# Side-chain swaps in a minibinder against a bacterial zinc protease

A proline in a short helix near the target's N terminus is the most distinctive residue of the surface discussed here. Its side chain closes back onto the backbone, leaving a nonpolar ring and no amide hydrogen to donate. The target is an ATP-dependent zinc protease from Gammaproteobacteria, possibly just one domain of it, and the binder is a helical miniprotein of 63 residues.

Target sequence: MTDNKEKNVVGWREWLTLPSLGIDAIKAKIDTGARSSAIHAYSIETELIEGQEFAIFQVHPMQDDLSNSITCRAPIVDRRIVRDSGGHEEERLFISTTVEFMGKHWEAEFSLTNRENMAFRMLLGRTSLVGGGLIVDPARSFTQGEELAAKKPTASKESQL

Starting binder: QLSFRELAREFMEALRKGDSDEVFELFRELFRRYRRSNSSTDAKLFEIVQTAFQRFTLKAALQ

This is the structural model for those sequences.
Amino acid sequence: MTDNKEKNVVGWREWLTLPSLGIDAIKAKIDTGARSSAIHAYSIETELIEGQEFAIFQVHPMQDDLSNSITCRAPIVDRRIVRDSGGHEEERLFISTTVEFMGKHWEAEFSLTNRENMAFRMLLGRTSLVGGGLIVDPARSFTQGEELAAKKPTASKESQL
Amino acid sequence: QLSFRELAREFMEALRKGDSDEVFELFRELFRRYRRSNSSTDAKLFEIVQTAFQRFTLKAALQ
Repeated sequence: MTDNKEKNVVGWREWLTLPSLGIDAIKAKIDTGARSSAIHAYSIETELIEGQEFAIFQVHPMQDDLSNSITCRAPIVDRRIVRDSGGHEEERLFISTTVEFMGKHWEAEFSLTNRENMAFRMLLGRTSLVGGGLIVDPARSFTQGEELAAKKPTASKESQL
Repeated sequence: QLSFRELAREFMEALRKGDSDEVFELFRELFRRYRRSNSSTDAKLFEIVQTAFQRFTLKAALQ
């Protein structure tokens, strides 16, 4: 067995890094049943910067620490109608951002959703898995996990006096 | 050790060279410093850096 095959195998849930958003660790469900990826975001605003539309939004990467939010900015690449689990349709913004896992970096698209009942702040769907060349082993979890569990997000600017 | 402005200058040079590994490394360091900085000058410069980085990664994805 070569290390290259293990470098592209992920569990059904992982801690990932989103470097362009400044998120060192976010817990993601790896979901081959979903075409698109999603991030739980709130306070979503848009701005136009030099001809490119950007979304500005807040993320709580640690679900048990609501006092720690990260302000994120990412280019908007699409607006699409999506159907939720209850059959309701809504228009969602899709951003592009860099995903980092096991030393790999690739661009992936994420819808921004503000629904609060997700067990995960992030869902990684098929287009992102294909983009990263990833294969899912449903028997694994947090394959990089011990190091990521020790690296909680540092204090935000708001907590520094 | 380089100042925030000097790191930002190196970042822009890495972008011009297309050195993706250096671009990512410098951006991560600039973001770490930005999160801890109270300087309005650093914040304005970081907005430029972040916009340039995001355009770099978006352009690569659209090819």

Each structure and binding result below comes out of a model, and none has been measured. A script picks the swaps and applies them to the running best, which at first is the starting binder. That binder has no reliably predicted position on the target, so there are no contacts to read at the outset.

## Binder helices 2 and 3 and the loop between them

Design 1 combines p.Arg35Tyr in helix 2 with p.Thr51Tyr in helix 3, and it underperforms in silico. Both swaps bring in a large aromatic ring, one replacing a positive charge and the other a small polar group. Neither version docks convincingly, so the loss cannot be traced to a contact or assigned to one tyrosine. The starting binder remains the running best.

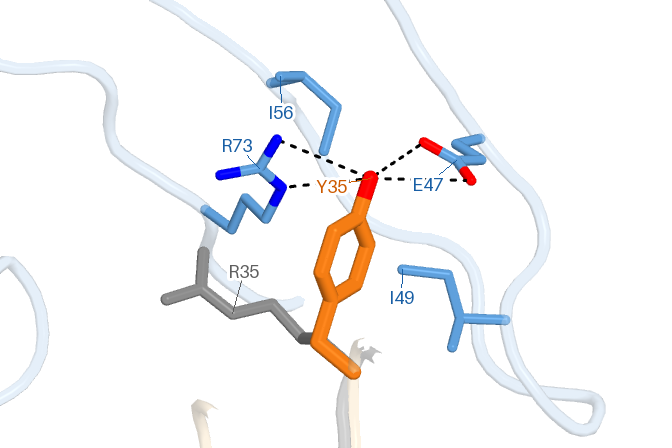
The p.Arg35Tyr swap, with the old binder overlaid on the new pose, shows the old side chain in gray, the new one in orange and target Glu47, Ile49, Ile56 and Arg73 in blue. Only one of the repeated predictions is pictured each time, with dashes for its possible hydrogen bonds; the text goes by what most predictions agree on, which may be fewer bonds.

Design 2 pairs p.Phe31Val in helix 2 with p.Leu58His in helix 3, and predicted affinity decreases. Valine is much smaller than phenylalanine and less comfortable in a helix, while histidine puts a polar ring where an aliphatic chain was. Either could matter, but the placement is still too uncertain to tell. Both swaps are dropped.

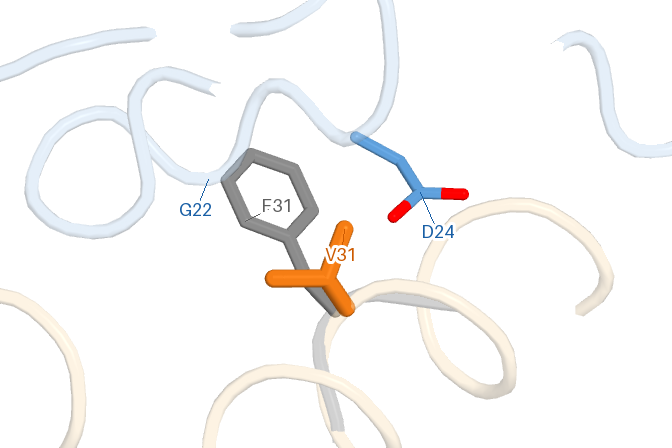
Target Gly22 and Asp24 are drawn beside p.Phe31Val, with the old binder overlaid on the new pose.

With p.Ser37Glu in the loop and p.Ala61Asn late in helix 3, design 3 has weaker predicted binding. The glutamate adds a negative charge, and asparagine is a poorer helix former than alanine. No dependable contacts exist to explain the result, and the pair is discarded.

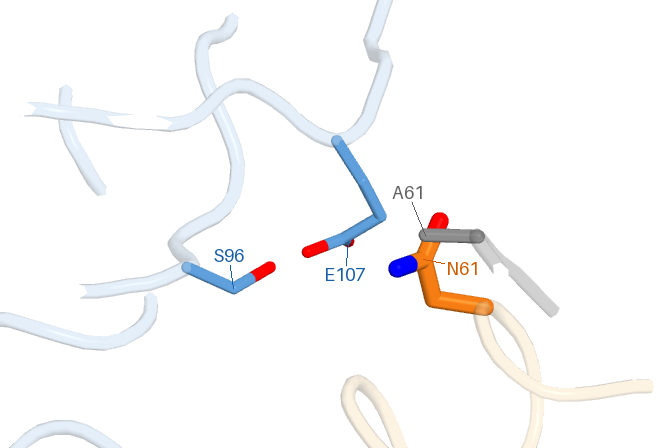
The p.Ala61Asn swap appears with target Ser96 and Glu107.

Design 4 carries p.Arg28Gln in helix 2, and computed binding stays about level. The side chain loses its charge but remains polar and suited to a helix. A binder with no settled position may have little to lose from that, so this says little about the value of the charge. Arg28 stays.

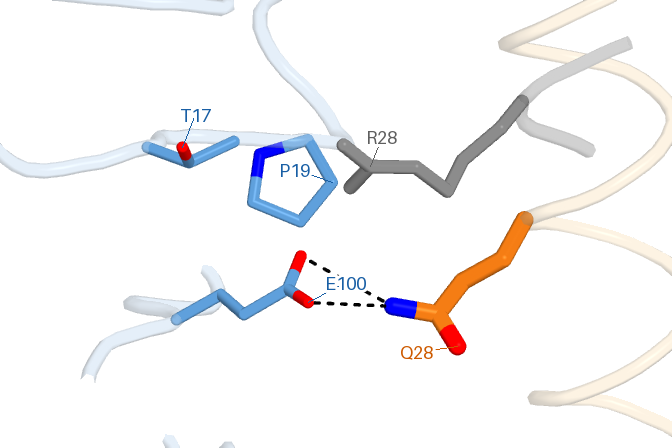
The p.Arg28Gln swap is shown near target Thr17, Pro19 and Glu100.

In design 5, p.Leu58Phe is predicted to diminish binding. This helix 3 position stays hydrophobic but becomes larger and more rigid. Shape may count here as well as hydrophobicity, though that is a guess without a trustworthy complex. The running best keeps its leucine.

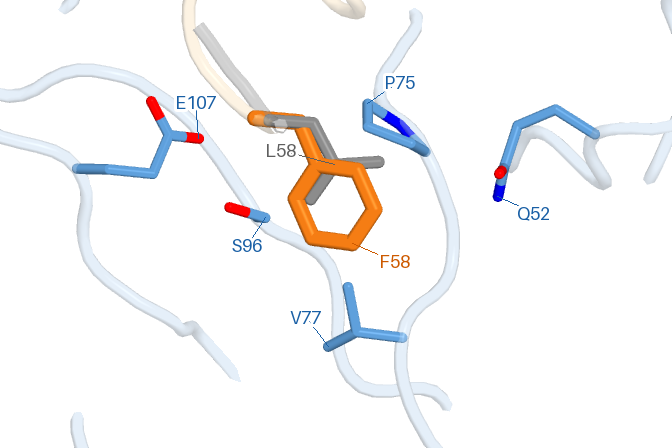
Target Gln52, Pro75, Val77, Ser96 and Glu107 surround p.Leu58Phe.

Design 6 introduces p.Ser40Pro, and predicted affinity is essentially unchanged. The position lies at the beginning of helix 3, and a helix's first turn is where proline is most easily tolerated. The binder still finds no definite place on the target, and the swap is not kept.

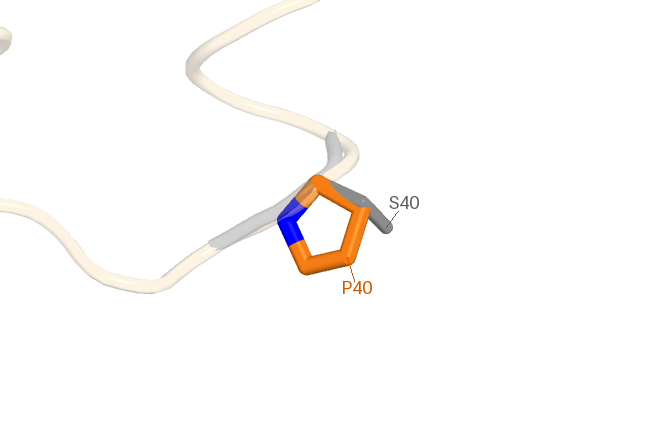
The p.Ser40Pro swap, with the old binder overlaid on the new pose, has no target residue near enough to draw.

Design 7 makes p.Arg35Ile on its own, and computed binding goes down. A long, charged side chain in helix 2 becomes a short, branched, nonpolar one. Design 1 also removes this arginine, so the charge or reach may be useful, although no reliable contact shows how. Arg35 is retained.

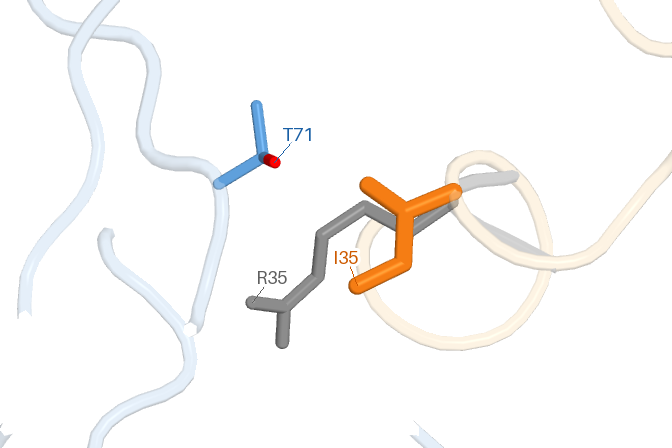
Target Thr71 is drawn with p.Arg35Ile, with the old binder overlaid on the new pose.

Design 8, with p.Phe24Asn, underperforms in silico. Helix 2 gives up a broad aromatic face for a small polar amide, which could cost either interface packing or helix stability. The docking is too uncertain to distinguish the two, and the binder keeps Phe24.

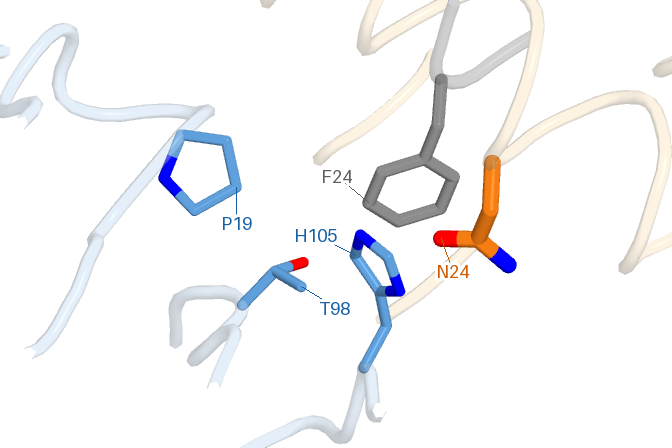
The p.Phe24Asn swap sits beside target Pro19, Thr98 and His105.

For design 9 the swap is p.Ser20Thr, early in the binder's helix 2, and predicted binding holds roughly steady. Threonine keeps the hydroxyl and adds a methyl group. This modest change leaves the placement unresolved and is not carried forward.

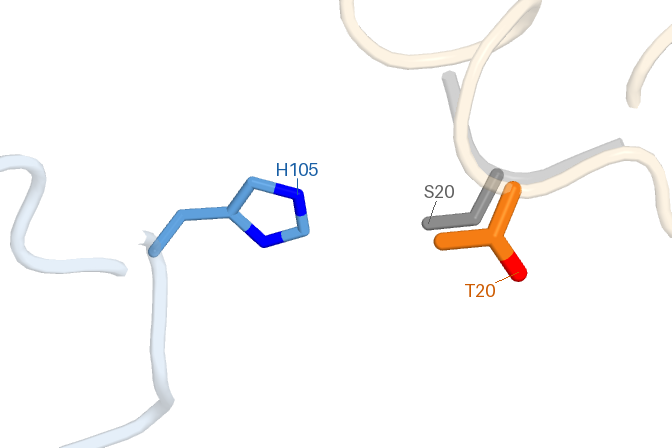
The binder's p.Ser20Thr swap is shown with target His105.

Design 10 combines p.Phe24Asn with p.Arg55Ala in helix 3, and predicted binding is weaker. The asparagine alone already lowers predicted affinity, so the effect of trimming Arg55 cannot be read from this pair, and there are no firm contacts to help. The starting binder is still the running best.

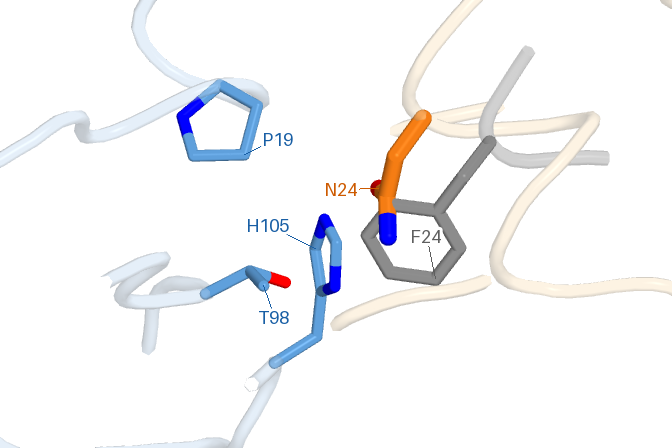
Target Pro19, Thr98 and His105 are drawn around p.Phe24Asn as it appears in design 10.

## Around target Pro19 and Ser20

Design 11 makes p.Phe31Gln in helix 2, which is predicted to boost binding by a wide margin. The binder now settles into a well-defined position, with Gln31 hydrogen bonding to the backbone of target Pro19. Since proline has no amide hydrogen, the natural partner is its carbonyl oxygen, to which a glutamine amide can donate.

Phenylalanine cannot make that bond, and neither can the valine of design 2. A reasonable inference is that a donor of the right length helps fix helix 2 in place. This single swap is kept, and design 11 becomes the running best.

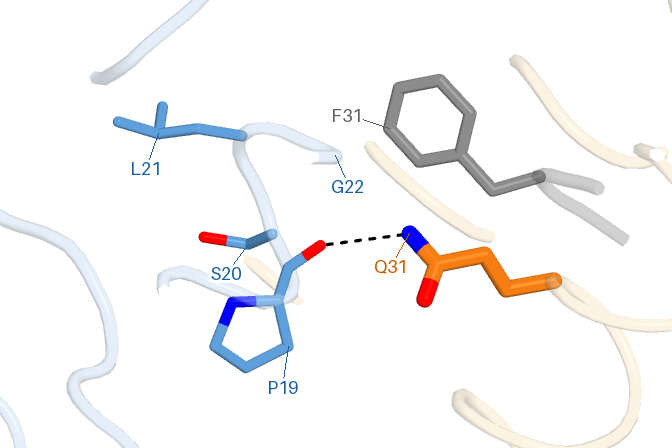
The p.Phe31Gln swap is shown against target Pro19, Ser20, Leu21 and Gly22.

Design 12 adds p.Gln50Val in helix 3, and predicted affinity increases. Binder Gln50 hydrogen bonds to the backbone of target Ser20. Valine gives up that bond and rests against target Leu161, which binder Phe46 now also touches.

A small hydrophobic cluster may be worth more here than the lost polar contact. However, Leu161 is the very end of the target chain shown, and chain ends are often mobile, so that explanation is tentative. Val50 joins Gln31 in the running best.

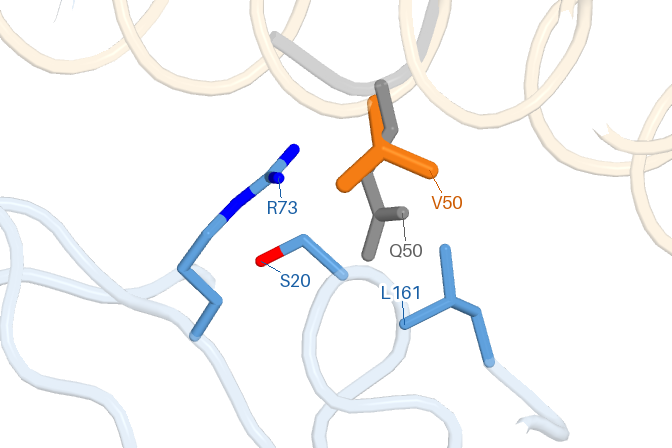
Target Ser20, Arg73 and Leu161 are drawn around p.Gln50Val.

## The target's acidic side chains and their neighbors

Design 13 tries p.Arg55Lys, and computed binding hardly moves. Binder Arg55 forms a salt bridge with target Glu50, lies against that side chain and hydrogen bonds to the backbone of target Ile49. Lysine preserves only the salt bridge. That suggests the positive charge is the main contribution, with the arginine's other contacts adding little. The running best keeps Arg55.

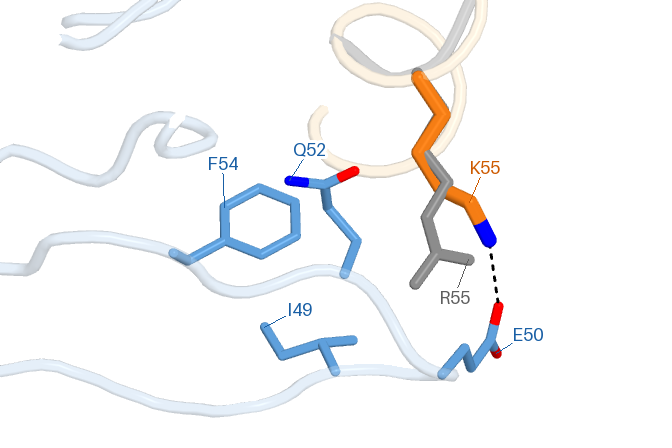
The p.Arg55Lys swap appears with target Ile49, Glu50, Gln52 and Phe54.

Design 14 pairs p.Arg35Asn with p.Thr57Gln, and predicted affinity decreases sharply. In the running best, binder Arg35 forms a salt bridge with target Asp24 and a hydrogen bond to the backbone of target Gly22. Binder Thr57 touches target Glu107 and hydrogen bonds to it. After the swaps, the binder has no dependable position at all.

Asparagine has neither the charge nor the reach of arginine, which fits the earlier predicted losses with tyrosine and isoleucine at position 35. The longer glutamine could also crowd position 57, so the blame cannot be divided. Neither swap is kept.

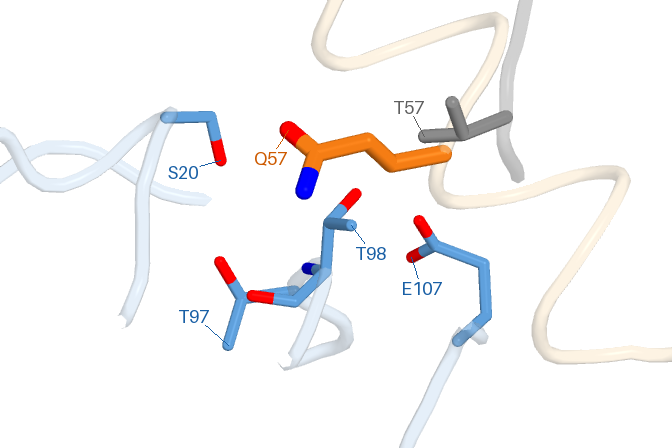
Target Ser20, Thr97, Thr98 and Glu107 are shown around p.Thr57Gln, with the variant overlaid on the earlier design's pose.

In design 15, p.Phe24Leu makes predicted binding much weaker. Binder Phe24 nestles against target Pro19, Glu100 and His105, and with leucine the model can no longer place the binder reliably. Flat aromatic rings stack well against proline and histidine, which a smaller, branched side chain does less effectively. Since asparagine also underperforms in silico here, the ring's size and shape appear to matter beyond simple hydrophobicity. Phe24 stays.

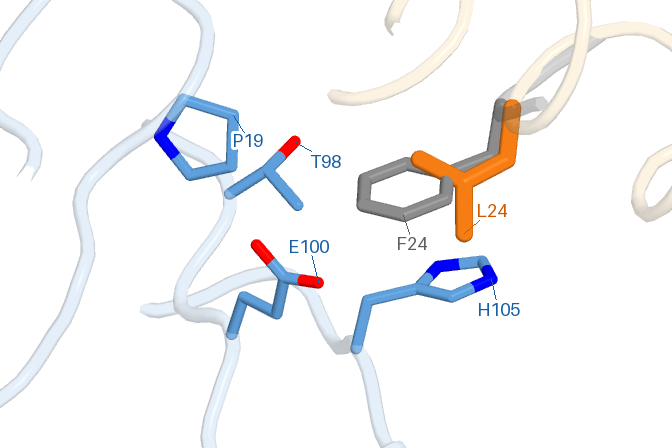
The p.Phe24Leu variant is overlaid on the earlier design's pose, with target Pro19, Thr98, Glu100 and His105.

Design 16 carries p.Arg28Phe, and computed binding goes down steeply. Binder Arg28 leans on target Pro19 and forms a salt bridge with target Glu100. Phenylalanine keeps the proline contact but cannot pair with the acid. The effects also spread, as binder Phe24 loses touch with Pro19 and Glu100, and binder Val50 leaves target Leu161. New contacts from binder Thr51 and Gln54 to target Phe54 do not compensate.

The lost charge and a bulky ring that disturbs its neighbor are both plausible causes. Glutamine makes little difference at this position in design 4, but that binder has no settled position, so the salt bridge may count only once the binder is docked. The running best keeps Arg28.

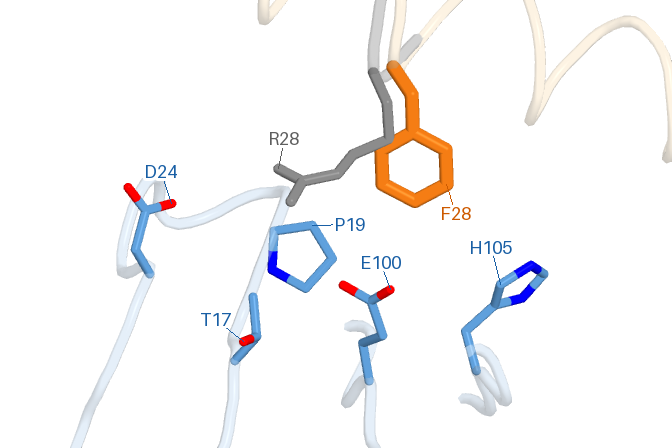
Target Thr17, Pro19, Asp24, Glu100 and His105 are drawn around p.Arg28Phe.

## The target strands facing helix 3

Design 17 combines p.Thr51Leu with p.Thr57Ala, and it outperforms the running best in silico. Binder Thr51 hydrogen bonds to target Arg73, whereas leucine tucks against target Ile49 and Phe54, a nonpolar patch that suits it. At position 57, alanine loses the hydrogen bond to target Glu107 but stays in contact with it. Over in helix 2, binder Asp21 gains a hydrogen bond to target His105, and binder Phe24 now reaches target Thr98 too.

The threonine hydrogen bonds are evidently dispensable in this combination. Better packing may explain the gain, and both new residues also favor a helix more than threonine does, but neither swap can be credited alone. The tyrosine of design 1, tried alongside another swap in an undocked binder, gives no support for going larger at position 51. Leu51 and Ala57 both enter the running best.

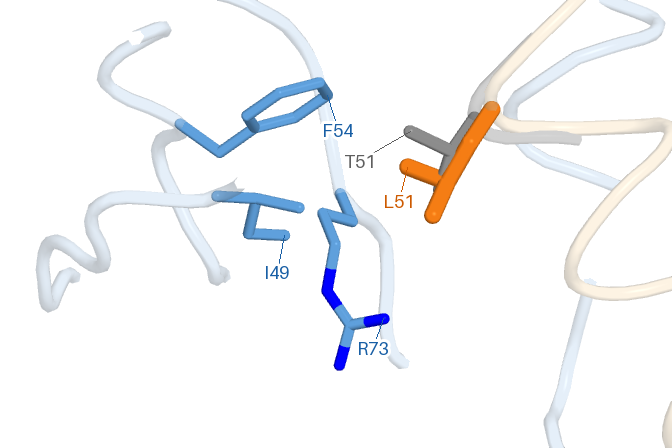
The p.Thr51Leu swap is shown with target Ile49, Phe54 and Arg73.

Design 18 makes p.Gln31Met and p.Gln54Met together, and the pair is predicted to diminish binding severely. Binder Gln31 has its hydrogen bond to the backbone of target Pro19. Binder Gln54 lies against target Ser20 and Pro75 and hydrogen bonds to the backbone of target Arg73. With the methionines, the complex is no longer well defined.

Methionine is about as long as glutamine but lacks the amide, so it can fill similar space without supplying those bonds. This agrees with design 11 on position 31, although the separate importance of Gln54 is untested. Both glutamines stay.

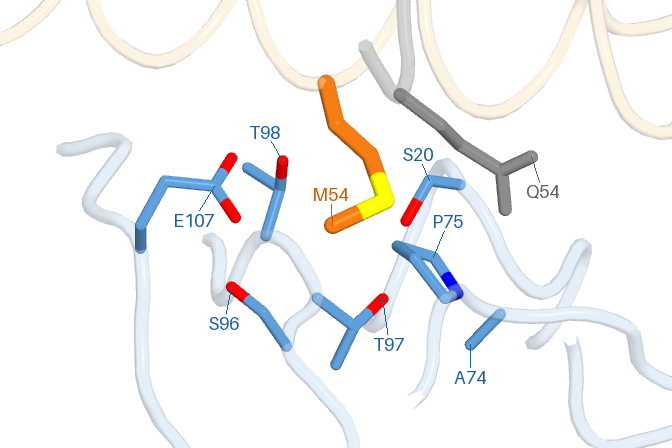
Target Ser20, Ala74, Pro75, Ser96, Thr98 and Glu107 are among the residues drawn around p.Gln54Met.

With p.Ala43Gly and p.Arg55Tyr, both in helix 3, design 19 has far weaker predicted binding. Binder Ala43 has no persistent contact with the target, while Arg55 holds target Glu50 through a salt bridge and the Ile49 backbone through a hydrogen bond. The variant loses its defined position.

Tyrosine removes the charge that lysine preserves in design 13, making it a likely cause. Glycine can also loosen a helix without touching the target, so both swaps may contribute. Neither is carried forward.

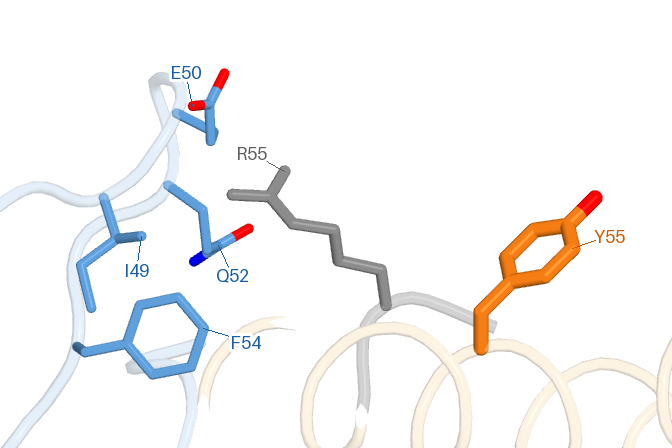
The p.Arg55Tyr swap is drawn with target Ile49, Glu50, Gln52 and Phe54.

## The whole interface

The best design overall is design 17, which carries p.Phe31Gln, p.Gln50Val, p.Thr51Leu and p.Thr57Ala. Its predicted binding is far stronger than the starting binder's, and its interface is modelled with confidence.

Final binder: QLSFRELAREFMEALRKGDSDEVFELFRELQRRYRRSNSSTDAKLFEIVVLAFQRFALKAALQ

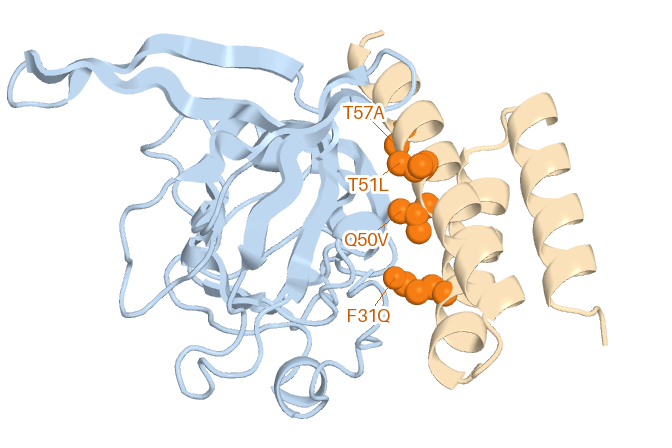
The whole final complex shows the target in pale blue, the binder in pale orange and the side chains that differ from the start as orange spheres.

On helix 2, the predictions favor building around target Pro19. The clearest preferences are a glutamine at binder position 31 to bond with its backbone and an aromatic ring at 24 to cover it along with target Thr98, Glu100 and His105. Binder Phe27, never varied, adds contact with target Pro19 and Ser20. Long, positive side chains are favored at 28 and 35, opposite target Glu100 and Asp24.

On helix 3, they favor leucine at 51 against target Ile49 and Phe54, together with a small residue at 57 beside target Glu107. Position 55 suits arginine or lysine, facing target Glu50. Binder Gln54 and Leu58 both meet target Pro75, and Gln54 also bonds to the target backbone. Valine is preferred to glutamine at 50, although its contact with the target's tail does not persist in the final model.

The predictions argue against shrinking binder Phe24, replacing the backbone-bonding glutamines with nonpolar residues, putting a ring at 58, or trading the arginines that face the target's acids for hydrophobic side chains. Not every hydrogen bond needs protecting, since those at positions 50, 51 and 57 are all given up in designs with stronger predicted binding.